Researcher: The binder covers a surface of strands, with neighbouring loops and helices, on a host attachment protein from Pseudomonadota, possibly just one domain of it.

Target: MSMTWIVVANARHARIFAHSGPNKALELVQEHALSVEEQVIQESGGRASPKHKEPDRLAARGFAHRVARGLCHARTRGDFKRAILVAPPAFMGLLNAELDPPTASLVSDRLDKDYTRAETHKLRQHLGQCLCV

Starting minibinder: SSDMSENLYELARFFLDDDDDSPEERETLREIRALIEEAAAAGQSEEDIFIYVILAIIEFRRRMRRRRRRRRRQ

In silico complex, binder last:
């Protein structure tokens, strides 16, 4: 069985699921979230960042780095053979930039739709929380 | 519930490439609706159904890329 990891992420939260075949249950294998400190900085919108006007982007880049490192470590352990990335376009770009070449080579598919523009509040909540109920 | 099924279906419509209202896209949407309804009736969690919908969308996109590459070679 080939193990596929499905990464569902945005700039604040990432959930990663393992799928080994059509008759197997999904397993949540990694979860990443901005720290409380990082969330405060991002939500403050720059007043907590005296010299820079884009604190959200800096926090998002750091978060993308942490997600990419989680994938890299899992790759070196042999935990997955293929990865699918699901993220809004801006975060997809950050994530791609942080992936090392061997890990990036395992990414078979990307879904990079901007679901924040097209959904109801319920739908945005699901995607923002990676469908945590 | 019917609310969960409708929310997941609307998500699927959002994730499909919506610039090409093709027969293949319409067929895939019908298959996804059937997938969601069957999985919900079987008691699968909303999270699991969402991931299976994503996988169906990925497979559709792969089929379309293979078709476009084959056409260019001819």
């Amino acid at each position: 069985m080939s193990m596929t990891w499905i990464v569902v992420a945005n700039a604040r939260h990432a959930r990663i699921f393992a799928h080994s075949g059509p008759n197997k249950a999904l397993e949540l294998v990694q979860e990443h979230a901005l720290s409380v400190e990082e969330q405060v900085i991002q939500e403050s919108g720059g007043r907590a960042s005296p010299k820079h006007k884009e604190p959200d982007r800096l926090a998002a880049r750091g978060f993308a780095h942490r997600v990419a490192r989680g994938l890299c470590h899992a790759r070196t352990r042999g935990d997955f053979k293929r990865a699918i990335l699901v993220a809004p376009p801006a975060f997809m770009g950050l994530l791609n930039a942080e992936l090392d070449p061997p890990t990036a080579s395992l990414v078979s598919d990307r879904l990079d739709k901007d679901y924040t523009r097209a959904e109801t509040h319920k739908l945005r909540q699901h995607l923002g929380q990676c469908l945590c109920v | 519930s019917s609310d969960m099924s409708e929310n997941l279906y609307e998500l699927a419509r959002f994730f499909l490439d919506d610039d090409d209202d093709s027969p293949e896209e319409r067929e895939t949407l019908r298959e996804i609706r059937a997938l969601i309804e069957e999985a919900a009736a079987a008691g699968q969690s909303e999270e699991d159904i969402f991931i299976y919908v994503i996988l169906a969308i990925i497979e559709f996109r792969r089929r379309m890329r293979r078709r476009r590459r084959r056409r260019r070679r001819q």

Modeller: All structures and binding outcomes here come from prediction, not measurement. Binder helix 3 lies across the target's strands, with helix 1 alongside. Each mutant is compared with the template, the best design so far.

Researcher: What about Leu11 to His, Phe15 to Ile, Glu47 to Asp and Asp48 to Asn?

Modeller: This mutant is far less likely to bind, by the model, and has no reliable placement. In the template, helix 1's Leu11 and Phe15 cover target side chains including Leu123 and Leu111, while helix 3's Glu47 pairs with target Arg15. No substitution can be blamed individually.

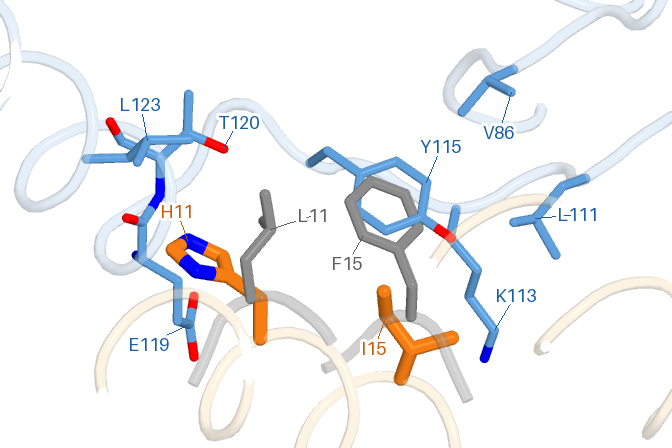
Phe15 to Ile and Leu11 to His near target Leu111, Tyr115 and Leu123, with old side chains gray, new ones orange and target residues blue. Only one of the repeated predictions is pictured each time, with dashes for its possible hydrogen bonds; the text follows the consensus of the predictions, so the two can differ.

Researcher: And Asn7 to Thr, Glu46 to Lys, Ile54 to Leu and Arg62 to Tyr?

Modeller: They are computed to be strongly unfavorable, leaving the pose uncertain. Asn7 only grazes the target. Helix 3 has more at stake: Glu46 hydrogen-bonds to target His126, Ile54 rests on Leu111, and Arg62 forms a salt bridge with Asp109 that tyrosine cannot make.

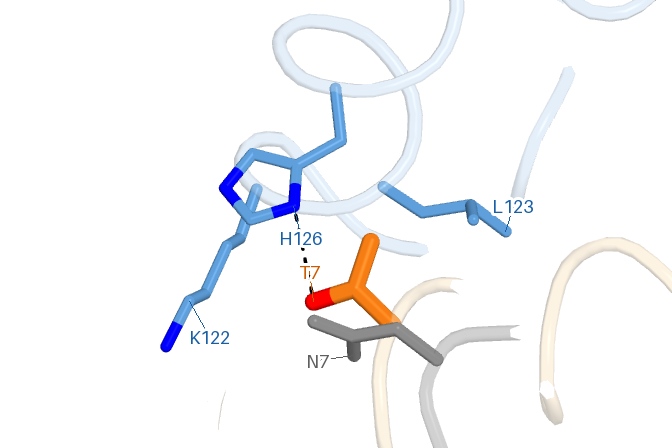
Asn7 to Thr beside target Lys122, Leu123 and His126.

Researcher: How do Asn7 to Pro, Leu11 to Ile, Glu46 to Arg and Arg61 to Met fare?

Modeller: They come out level in the prediction. Pro7 and Ile11 meet target His126, Arg46 moves to Gln129 and Cys130, and Met61 retains the contact with Leu111. Glu46's hydrogen bond appears dispensable.

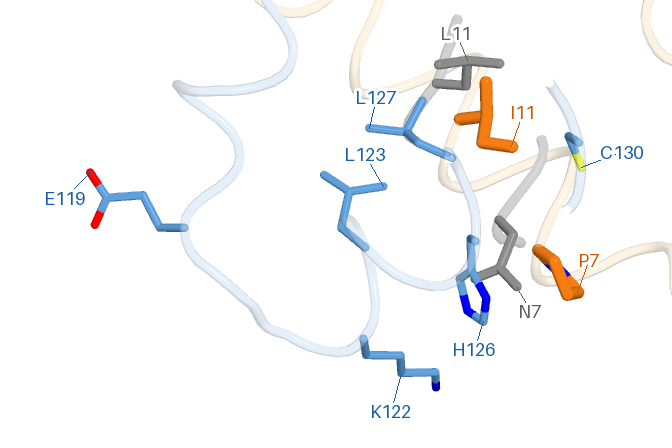
Leu11 to Ile and Asn7 to Pro near target His126, Leu127 and Cys130.

Researcher: What of Phe15 to Val with Ile51 to Leu?

Modeller: The pair is predicted to diminish binding sharply. The smaller Val15 keeps target Leu111 but loses Lys113 and Tyr115. Leu51, on helix 3, keeps target Phe17 and Leu26 but loses Ile6. Thinner packing at either site could be responsible.

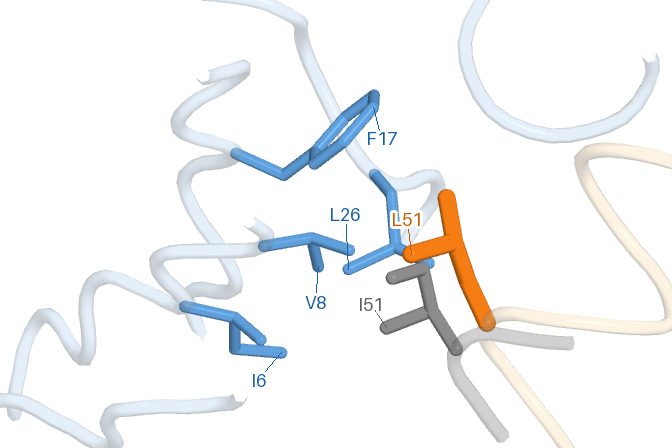
Ile51 to Leu among target Ile6, Val8, Phe17 and Leu26.

Researcher: Leu8 to Ile and Arg62 to Pro?

Modeller: These are expected to hurt. Position 8 makes no lasting contact either way. Pro62 gives up the salt bridge to target Asp109, and binder Ile57, Arg61 and Arg65 lose their contacts too, suggesting that proline disturbs this stretch of helix 3.

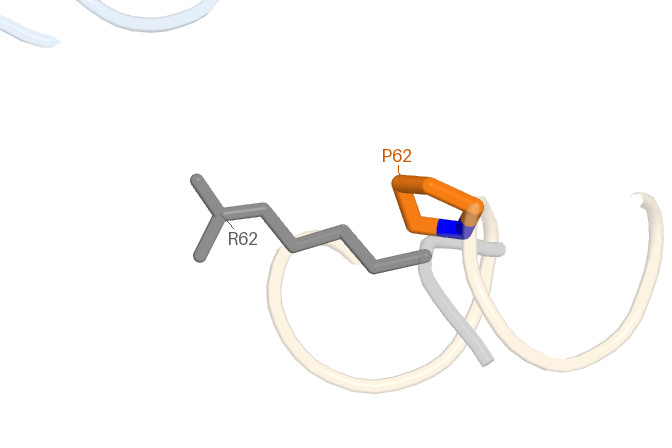
Arg62 to Pro, with the old binder overlaid on the new pose and no target residue near enough to draw.

Researcher: Consider Phe14 to Leu, Asp48 to Glu, Tyr52 to Thr and Arg61 to Lys.

Modeller: Predicted binding is about unchanged. Leu14, on helix 1, still meets target Lys113 and Tyr115, while Glu48 and Lys61 preserve their contacts. Thr52 gives up target His19, Leu26 and a hydrogen bond to the Lys24 backbone, so the tyrosine seems optional.

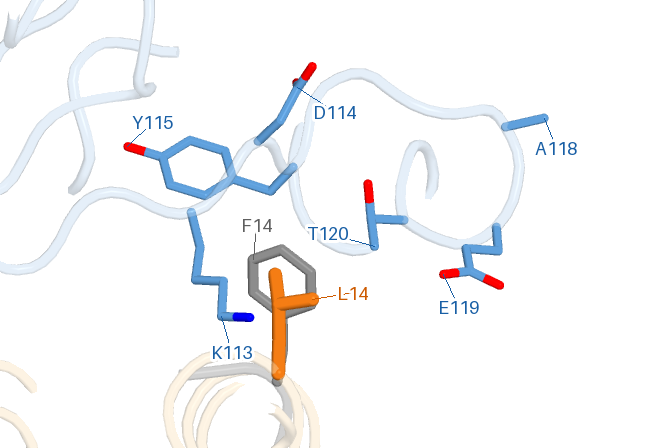
Phe14 to Leu beside target Lys113, Tyr115 and Ala118.

Researcher: What happens with Phe14 to Arg, Glu47 to Gln, Asp48 to Met and Ile58 to Leu?

Modeller: The mutant comes out far behind in the prediction, with no dependable pose. Gln47 lacks the charge that pairs with target Arg15, Arg14 could repel target Lys113, and Leu58 reshapes the side chain facing target Ile84. Any might contribute.

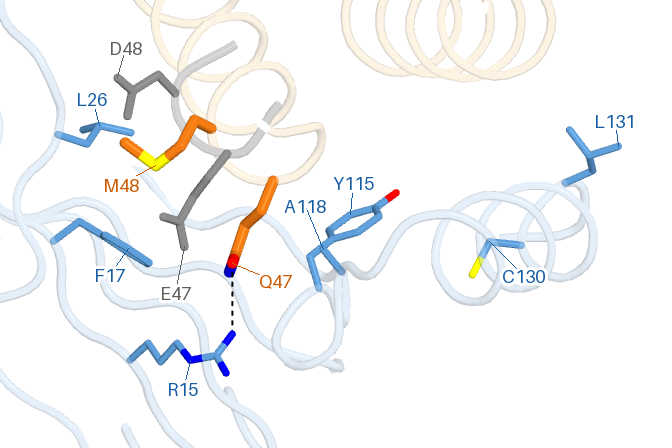
Glu47 to Gln and Asp48 to Met near target Arg15, Phe17 and Leu26.

Researcher: And Leu16 to Arg with Tyr52 to Arg?

Modeller: Together they are expected to hurt badly. Arg52 hydrogen-bonds to the target backbone at Pro22 and Lys24 but leaves His19 and Leu26. Thr52 loses that packing harmlessly, so the contacts fall short of an explanation. Position 16 stays off the target, though arginine there might unsettle the binder's fold.

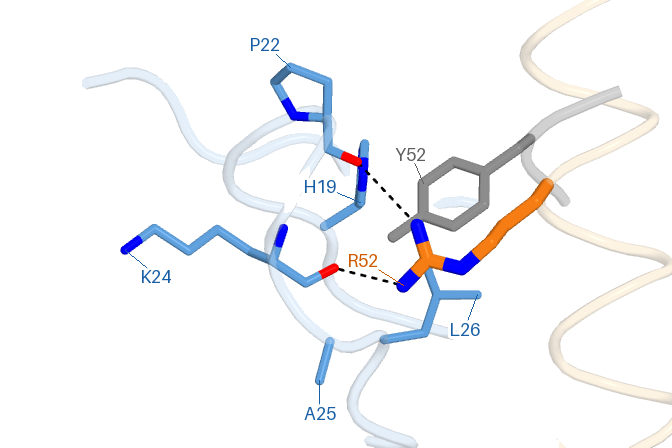
Tyr52 to Arg near target His19, Pro22, Lys24 and Leu26.

Researcher: How about Ala39 to Leu and Ile58 to Val?

Modeller: This mutant is more likely to bind, by the model, and becomes the template. Val58 keeps target Ile84 and Asp109 and adds Leu111, perhaps because a smaller side chain lets helix 3 settle closer. Leu39, on helix 2, has no stable target contact but could help indirectly.

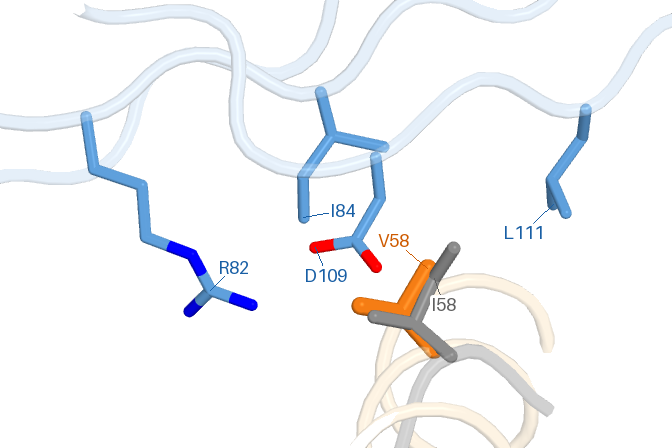
Ile58 to Val beside target Ile84, Asp109 and Leu111.

Researcher: Take Ile51 to Glu, Leu55 to Gln, Ile57 to Tyr and Val58 to Ile.

Modeller: That combination is computed to be highly unfavorable, and its position is unresolved. Template residues Ile51 and Leu55 both cover target Ile6, and burying polar groups on that oily strand is probably costly. Tyr57 also adds bulk by target Leu111, while Ile58 simply restores the starting residue.

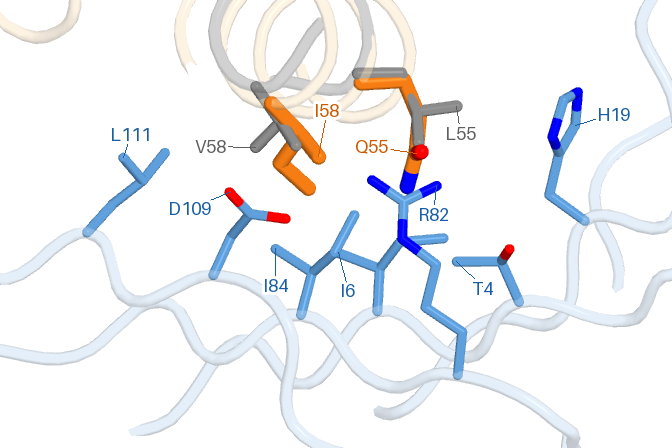
Val58 to Ile and Leu55 to Gln, overlaid on the earlier design's pose near target Ile6, His19 and Ile84.

Researcher: What about Phe15 to Leu, Asp18 to Asn, Val58 to Met and Arg61 to Leu?

Modeller: They are predicted to diminish binding greatly, and no convincing complex emerges. Asn18, in a binder loop, cannot keep the salt bridge to target Lys113, and the longer Met58 may crowd target Ile84 and Leu111. Neither cause is isolated.

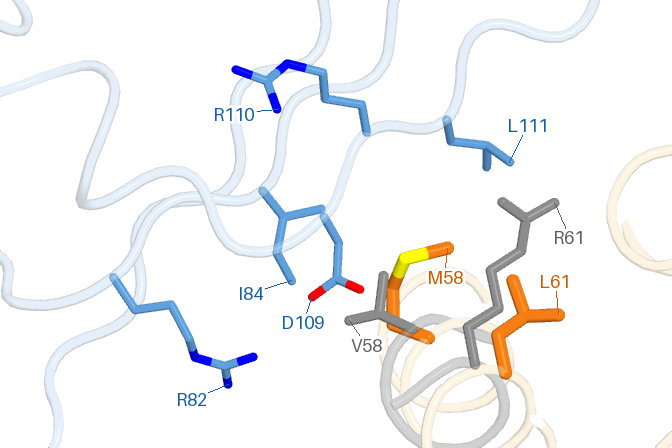
Val58 to Met and Arg61 to Leu near target Ile84, Asp109 and Leu111.

Researcher: And Phe15 to Leu with Tyr52 to Phe, Arg62 to Lys and Arg65 to Glu?

Modeller: This mutant is about as likely to bind, by the model. Leu15 trades target Val86 and Leu111 for Tyr115 while keeping Lys113, so leucine is tolerable here. Phe52 still covers target Leu26. Glu65 loses the salt bridge to target Asp109, but Lys62 maintains its own, which may suffice.

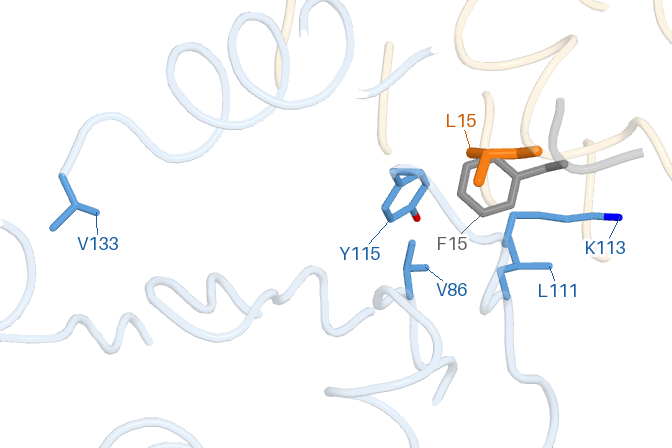
Phe15 to Leu near target Leu111, Lys113 and Tyr115.

Researcher: How do Leu11 to Arg, Phe50 to Leu, Ile57 to Leu and Arg65 to Leu do?

Modeller: They fall far behind in the prediction, without a trustworthy pose. The template's Phe50 spans target Val8 and Leu131, which leucine may cover poorly. Arg11 also puts charge where leucine meets target Leu123 and Leu127. The cause remains open.

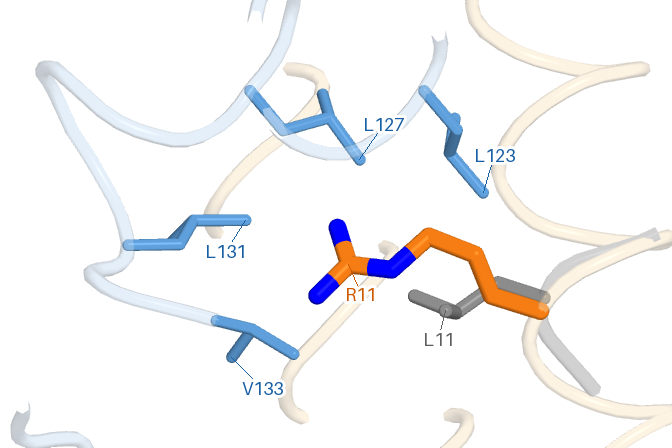
Leu11 to Arg, overlaid on the earlier design's pose near target Leu123 and Leu127.

Researcher: Leu11 to Ala, Asp17 to Glu, Asp18 to Leu and Ile54 to Val?

Modeller: These are computed to be roughly neutral. Ala11 merely brushes target Leu123 and Leu127, and Val54 keeps Val86 and Leu111. In the binder loop, Glu17 takes over Asp18's salt bridge to target Lys113, possibly offsetting that loss.

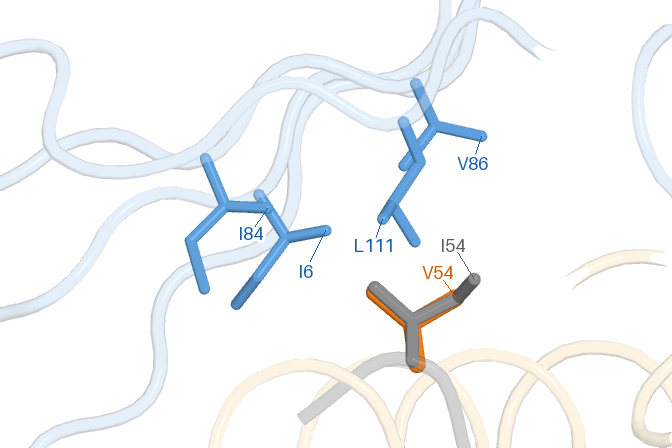
Ile54 to Val among target Ile6, Ile84, Val86 and Leu111.

Researcher: What of Leu11 to Lys, Phe14 to Ile, Phe15 to Leu and Leu35 to Met?

Modeller: The set is predicted to boost binding, and this mutant becomes the template. Lys11 leaves the target's leucines for Tyr115 and a salt bridge with Glu119. Ile14, Leu15 and binder Phe50 also meet Tyr115, while Met35 stays off the interface. Phe50 loses target Leu131, and Tyr52 loses its hydrogen bond. Regrouping around Tyr115 may explain the gain, but the credit is shared.

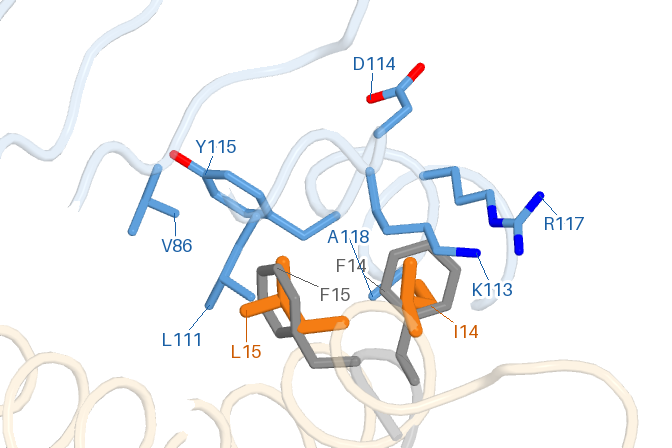
Phe14 to Ile and Phe15 to Leu near target Lys113, Tyr115 and Arg117.

Researcher: And Leu15 to Glu, Asp17 to Ile, Ile51 to Met and Val58 to Asn?

Modeller: They are expected to hurt severely, and the placement becomes unreliable. Glu15 and Asn58 put polar groups where the template packs against target Tyr115 and Ile84. Met51 may also fit target Ile6, Phe17 and Leu26 less snugly than branched isoleucine.

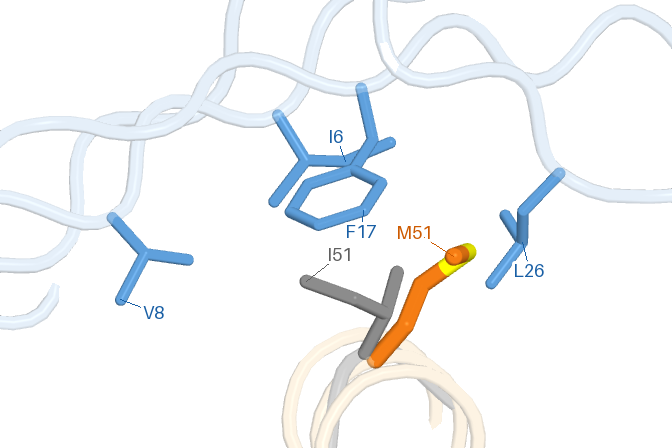
Ile51 to Met, overlaid on the earlier design's pose near target Ile6, Phe17 and Leu26.

Researcher: Which design is best overall?

Modeller: The one carrying Lys11, Ile14, Leu15, Met35, Leu39 and Val58. It comes out ahead of the start in the prediction, with a confidently modelled interface.

Final design: SSDMSENLYEKARILLDDDDDSPEERETLREIRAMIEELAAAGQSEEDIFIYVILAIVEFRRRMRRRRRRRRRQ

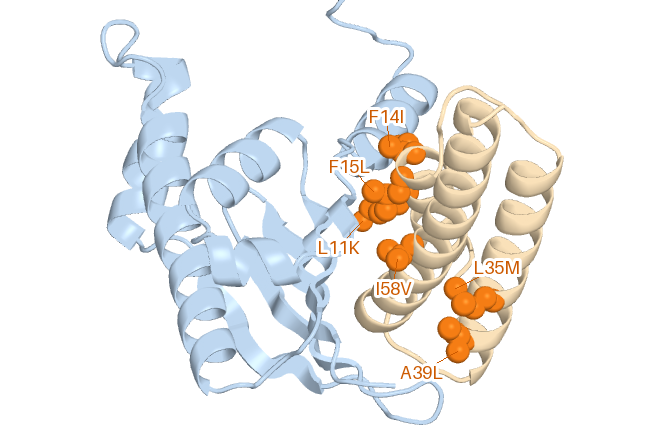
The whole final complex, with the target pale blue, the binder pale orange and side chains that differ from the start as orange spheres.

Researcher: So what does this target want?

Modeller: The predictions favor a hydrophobic helix 3 face: Phe50, Ile51, Leu55 and compact, branched residues at 54 and 58, covering target Ile6, Val8, Phe17, Ile84 and Val86. On helix 1, they favor Ile14 and Leu15 against target Tyr115, with Lys11 reaching Glu119. At the edges, binder Glu47 pairs with target Arg15, and arginine or lysine at 62 with target Asp109. Binder positions 46, 61 and 65 look more forgiving.

They disfavor proline at 62 and polar residues on the buried face. Every mutant that alters Ile51 or Glu47, or shrinks position 15 to valine or isoleucine, is predicted to bind far less well, although each carries other substitutions too.